Interviewer: The target is an RNA helicase from Gammaproteobacteria, possibly just one domain: MRFLEVEEFDAAIIFTRTKTGTIDITELCERNGYRTAALNGDMTQQAREQTLDKLRSGRLDILVATDVAARGIDIERISLVINYDIPLEEESYVHRIGRTGRAGRSGRALLFVEPRERRLLRNIENLIKKPINEVAIPNHEILMEKRREKFKARISKQLEHHDLEKYRELLEDLFTADQDHEELAAAMMMLLQEKQKLILHRIRCACCPF

The starting design is a 67-residue minibinder: SSKYFFEQDVGNIKPLMLQLMKRKAKGMNKEEVIEALKEFFKDFGLDPDDEELFNSFLDEVLEYKSQ

Structure prediction before any mutation:
């Protein structure tokens, strides 16, 4: 998930090789605060179209799909394609990244490669006739700084919300004047931490390389 | 970490589509190229009935084959 926090995108599609992978990655993205849905072969055509409509309209940020399920997707918002599982066939790479880069719009593609999969990377580079640049993933401190910056920006925006005064009144109704407002704010941040990680603990995750 | 990360800018996908279609068209006659290109458009979410775009791709693939 660290790669998503430093990447700027409108909407993203993440490719996995398996249906189970679409479920697992969707849950991981949702735990990290992204509006995410899976797209796989078990869905009805109606459910598929409903999901795609949510992505078009901005009600989803991320789609997690298999190659088959993603066939024919043409959604203007897609500006980031993530190859979470490097495709076994190099031709699939072109189909995947082709979800963006259309009609004068530019986009970006990310590709995750295990050391034993370097041959698959070379096959892709040979097909597209240019190298794909390796990038460093930001360390824990940079990631935490980015999350805290995003949180501060969200709070600043919320302070301008027209309903703010209603919640100030509720706060005064629920808590006494002799309670320290800084302590109350800290307690609220602790509750938020359970849903939106502001303090990262060291995490070992197969779907997140760090 | 068990994975390395790579990135690529995706500007205009059309040149890559043409490279791939030219590769697929190897050994095909004109009728086979036309059918393959229709499926290719569907896979990318492009309209095969967009005659201007479709014929643009077809002409480039057929010209390449004649070389």
């Amino acid at each position: 998930m660290r790669f998503l926090e430093v990447e700027e995108f409108d909407a993203a599609i993440i490719f996995t090789r398996t249906k189970t992978g679409t479920i697992d990655i969707t849950e991981l993205c949702e735990r990290n605060g992204y509006r995410t849905a899976a797209l796989n072969g078990d869905m009805t055509q109606q459910a598929r179209e409903q999901t795609l409509d949510k992505l078009r309209s901005g009600r989803l940020d991320i789609l997690v799909a298999t190659d088959v399920a993603a066939r024919g997707i043409d959604i203007e918002r897609i500006s980031l394609v993530i190859n979470y599982d490097i495709p076994l066939e190099e031709e699939s790479y072109v189909h995947r990244i082709g979800r963006t880069g259309r009609a004068g719009r530019s986009g970006r593609a990310l590709l995750f490669v295990e050391p034993r999969e370097r041959r698959l990377l070379r096959n892709i580079e040979n097909l597209i006739k240019k190298p794909i640049n390796e990038v460093a993933i930001p360390n824990h401190e940079i990631l935490m700084e980015k999350r805290r910056e995003k949180f501060k920006a969200r709070i600043s925006k919320q302070l301008e919300h027209h309903d703010l005064e209603k919640y100030r009144e509720l706060l005064e109704d629920l808590f006494t004047a002799d309670q320290d407002h800084e302590e109350l704010a800290a307690a609220m941040m602790m509750l938020l931490q359970e849903k939106q990680k502001l303090i990262l603990h060291r995490i070992r995750c197969a779907c997140c390389p760090f | 970490s068990s994975k390395y990360f790579f990135e690529q800018d995706v500007g205009n996908i059309k040149p890559l589509m043409l490279q791939l279609m030219k590769r697929k068209a190897k050994g095909m006659n004109k009728e086979e190229v036309i059918e393959a290109l229709k499926e290719f458009f569907k896979d990318f979410g492009l309209d095969p009935d967009d005659e201007e775009l479709f014929n643009s791709f077809l002409d480039e693939v057929l010209e390449y084959k004649s070389q």

Where do they meet?

Designer: A binder strand runs along target residues 109–113 and 133–135, while two binder helices rest against the target helix spanning E90 to R99. All structures and binding effects here are computed predictions, not laboratory measurements.

Interviewer: Would a variant with F5->L, Q8->P and G11->N lose its grip?

Designer: No, its predicted grip is about the same. Leucine keeps phenylalanine's contacts with target F112, V135 and I137. Proline gives up hydrogen bonds to target Y93 and A109 but touches L111 and I132, perhaps compensating. Asparagine finds no steady partner. We keep the starting design.

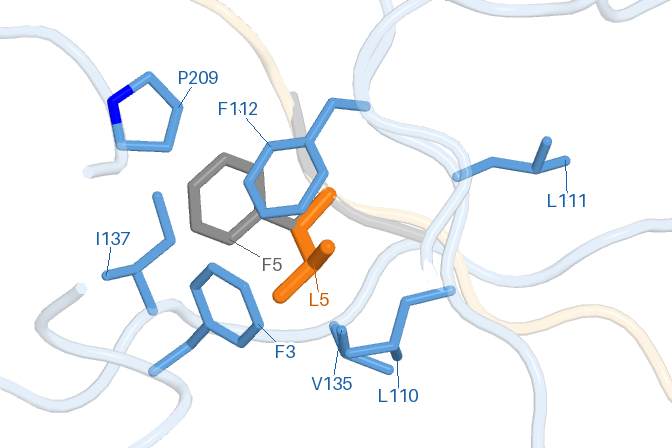
F5->L near target F112, V135 and I137, with the old side chain gray, the new one orange and target residues blue. Dashes in these pictures mark polar contacts in a single prediction; the text goes by what most predictions agree on, which may be fewer bonds.

Interviewer: Are E7->P, L20->N and D43->P tolerated together?

Designer: No, predicted affinity falls sharply, and no reliable bound structure emerges. The original residues supply salt bridges to target R108 and R71 and nonpolar contact with V94 and L127. Prolines could also disrupt the binder's strand and helix, but the causes can't be separated.

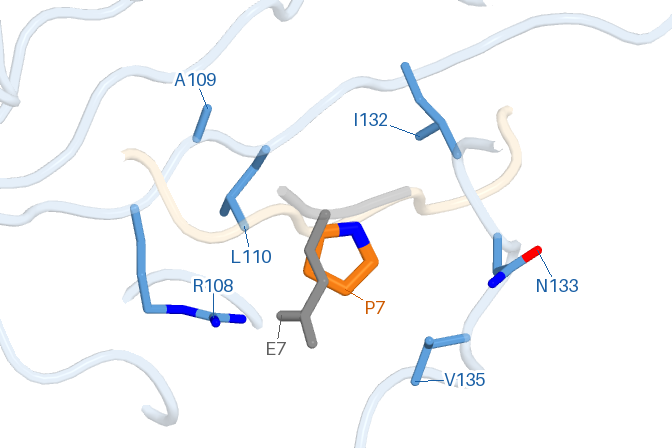
E7->P beside target R108, N133 and V135.

Interviewer: Would K3->R, F5->I and D43->E strengthen binding?

Designer: Yes, predicted binding improves, and this becomes the working design. Arginine keeps lysine's hydrogen bond to the backbone of target Y84 and adds contact with that residue. Isoleucine, well suited to strands, still meets target F112, V135 and I137. Glutamate, longer than aspartate, retains the salt bridge to target R71, adds one to R99 and hydrogen-bonds to H95. Any of the three could contribute.

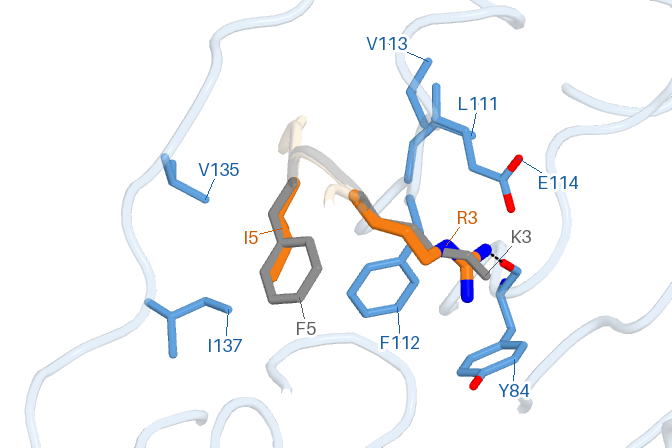
F5->I and K3->R among target Y84, F112, V135 and I137.

Interviewer: Would G11->S loosen the grip?

Designer: No, the modelled grip hardly changes. Like glycine, serine only grazes the target loop around S106, so we keep glycine.

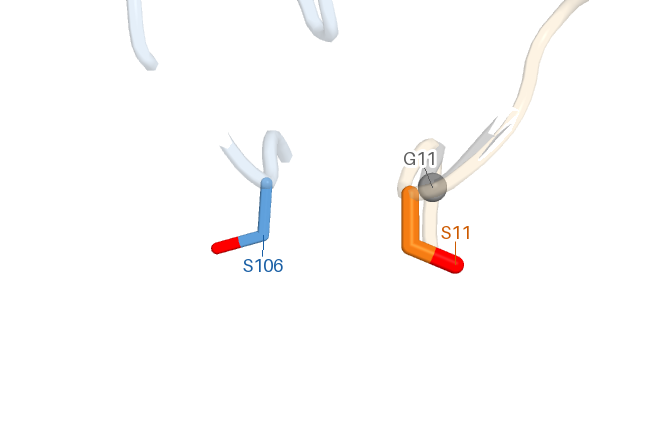
G11->S next to target S106.

Interviewer: Is F40->L tolerated?

Designer: Yes, and predicted affinity even improves, so it joins the working design. Phenylalanine rests against target H95, whereas leucine scarcely reaches it, and binder R23 loses some contact with target E90. The contacts don't explain the gain.

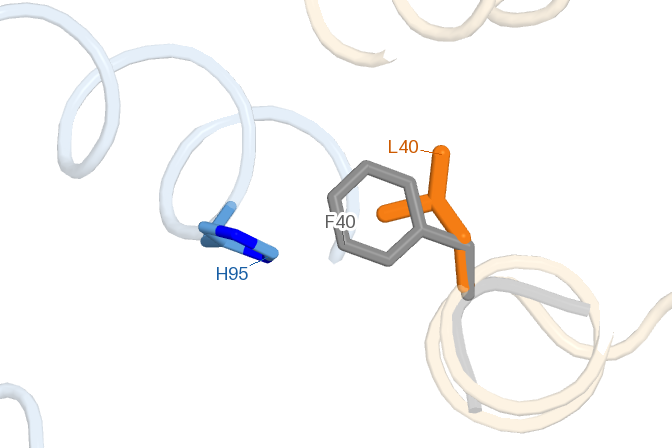
F40->L next to target H95.

Interviewer: Would S1->N, F6->N and E43->M tighten the hold?

Designer: No, the predicted hold is far weaker, with no dependable placement of the binder. S1 hardly touches the target, but F6 lies against its nonpolar V113, L121 and I132, a poor setting for asparagine. Methionine cannot reproduce E43's salt bridges. Either loss could matter.

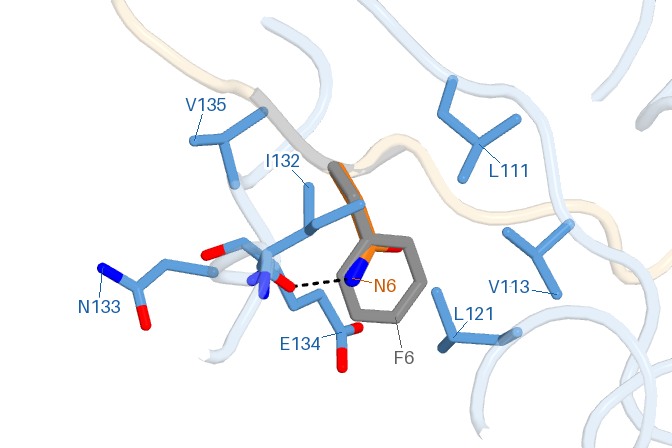
F6->N among target V113, L121 and I132.

Interviewer: Would Q8->E, L16->D and R23->H cost any grip?

Designer: No, computed binding stays about level. Glutamate keeps glutamine's hydrogen bonds to target Y93 and A109, and both new acids pair with target K130, though position 16 loses contact with I128. Histidine trades a salt bridge to target E90 for a hydrogen bond to E91. These exchanges may balance, and none is carried forward.

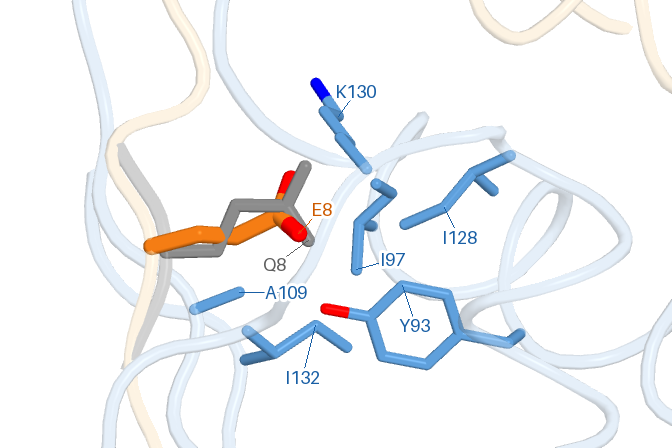
Q8->E near target Y93, A109 and K130.

Interviewer: Are F6->L, E7->D and E43->D tolerated?

Designer: No, predicted affinity drops. Leucine keeps phenylalanine's neighbours, and the aspartates preserve salt bridges to target R108, R71 and R99. D43 loses some close contact with target R71 and H95. Smaller side chains may fit less snugly, but the contacts offer little explanation.

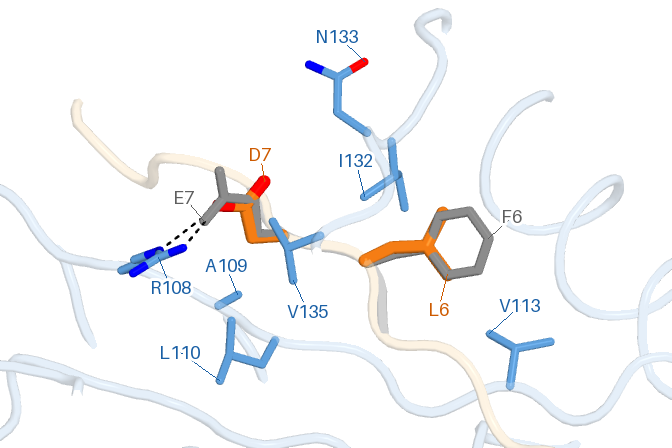
F6->L and E7->D near target R108, V113, I132 and V135.

Interviewer: Would R23->H alone strengthen binding?

Designer: No, predicted binding stays roughly where it is. Histidine again swaps the salt bridge to target E90 for a hydrogen bond to E91, while still touching L127. Either polar arrangement seems adequate, and arginine stays.

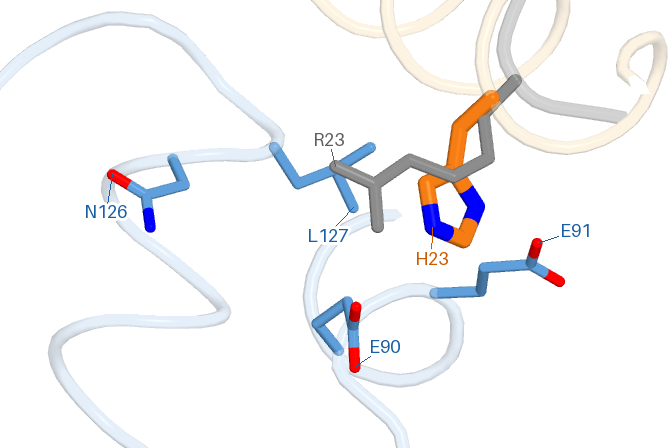
R23->H beside target E90, E91 and L127.

Interviewer: With L40 now in place, would G11->S lose grip?

Designer: No, the expected grip is essentially unchanged. Serine only brushes target S106, offering little over glycine, and isn't kept.

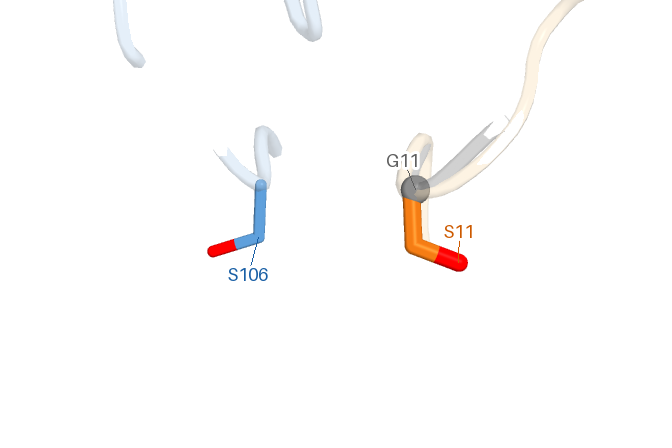
G11->S beside target S106.

Interviewer: Are F6->I, G11->Q and E43->Q tolerated?

Designer: No, predicted affinity drops steeply. Isoleucine loses phenylalanine's contact with target V113, and Q11 remains peripheral. Q43 still hydrogen-bonds to target H95 but, being uncharged, forfeits the salt bridges to R71 and R99. Binder V10 also loses some contact with target G107 and R108. The lost ring and charge are plausible causes, though neither is isolated.

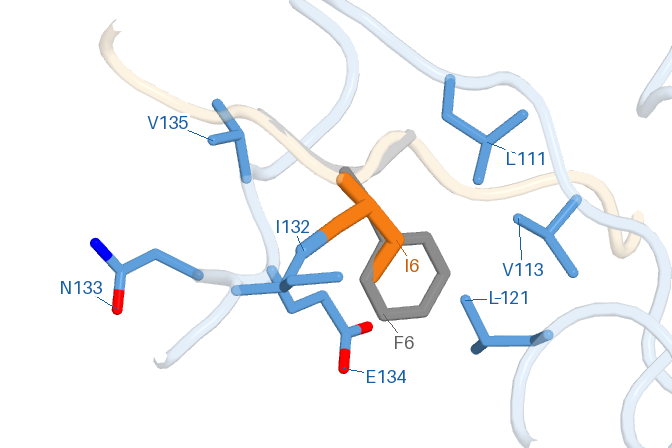
F6->I among target V113, L121 and I132.

Interviewer: Would G11->R improve the grip?

Designer: No, the modelled grip is much the same. Arginine makes fuller contact with target S106 than glycine does, but finds no salt bridge. We leave the working design alone.

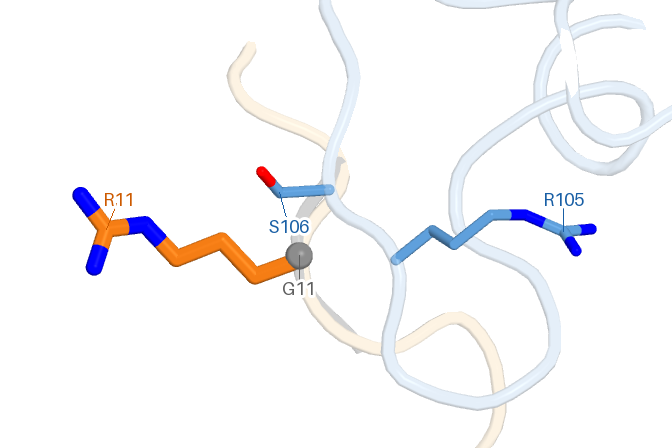
G11->R near target R105 and S106.

Interviewer: Would V10->A, G11->S and L16->D loosen it?

Designer: No, the predicted grip tightens, and all three are carried forward. Alanine gives up valine's contacts with target I97 and T100 but keeps the backbone bond to G107, and serine now hydrogen-bonds to G107 too. Aspartate retains leucine's contact with target I128 and adds a salt bridge to K130. Serine alone changes little, so perhaps the smaller alanine lets the binder loop settle closer, but no variant separates that from aspartate's contribution.

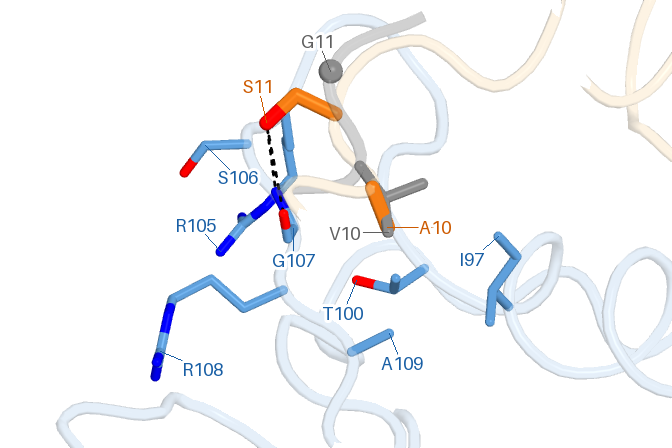
V10->A and G11->S near target I97, T100, S106 and G107.

Interviewer: Are Y4->I, E43->F and F44->W tolerated?

Designer: No, predicted affinity collapses, leaving no trustworthy complex. Y4 normally lies against target P115 and E134, E43 pairs with R99, and F44 sits over V94, H95 and G98. Lost charge, a lost tyrosine ring or crowding at the target helix could each be responsible.

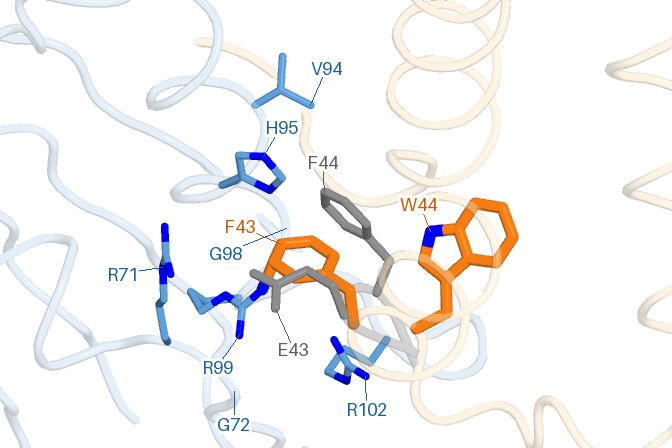
E43->F and F44->W near target V94, H95, G98 and R99.

Interviewer: Would R3->G, Y4->E and L20->A strengthen binding?

Designer: No, predicted binding is far weaker. Glycine forfeits arginine's salt bridges to target D85 and E114. Glutamate gains one to target R118, but loses tyrosine's contact with P115 and sits near the like-charged E134. Alanine barely reaches target V94, which leucine covers. The losses probably add up.

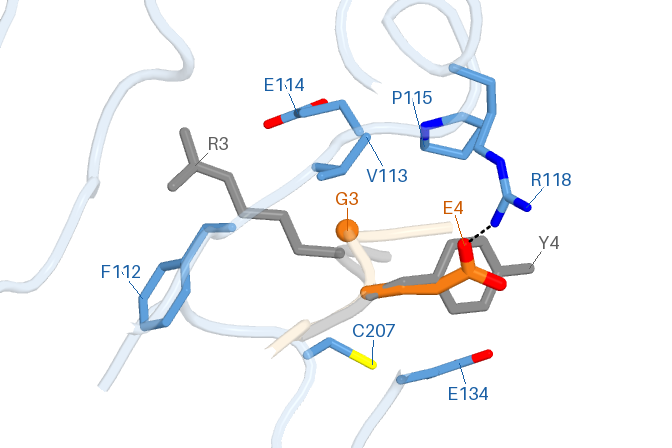
Y4->E and R3->G near target E114, P115, R118 and E134.

Interviewer: Which design is best overall?

Designer: The one carrying K3->R, F5->I, V10->A, G11->S, L16->D, F40->L and D43->E. Its interface is modelled with confidence, and it is predicted to bind far better than the start: SSRYIFEQDASNIKPDMLQLMKRKAKGMNKEEVIEALKELFKEFGLDPDDEELFNSFLDEVLEYKSQ

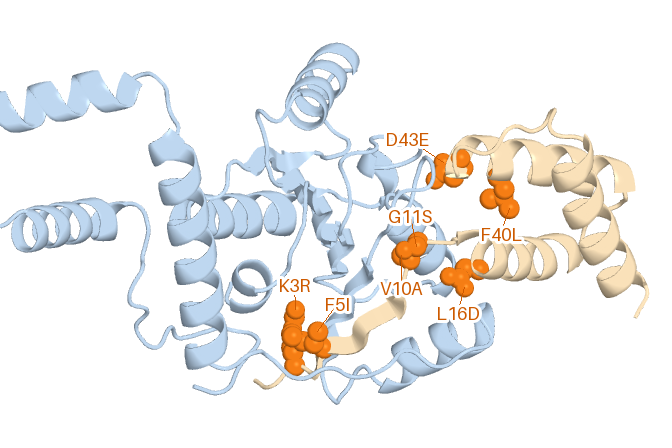
The final complex, with the target pale blue, the binder pale orange and side chains differing from the start as orange spheres.

Interviewer: What does this target want from a binder?

Designer: The predictions favor a strand at binder positions 4–8 that hydrogen-bonds to the target backbone, with aromatic Y4 and F6 and a nonpolar residue at 5. Binder L20 and F44 cover the target helix around V94, and leucine is preferred to phenylalanine at 40.

Charges complement the target in the best design: binder R3 faces D85 and E114, E7 faces R108, D16 faces K130, and E43 faces R99. Small residues at binder positions 10 and 11 work well together near target G107, although 11 accepts larger ones, and 23 takes arginine or histidine.

The predictions disfavor combinations that replace the aromatics at binder positions 4 or 6, shrink L20 or remove the charge at 43. Those replacements always come with others, so their individual costs remain uncertain.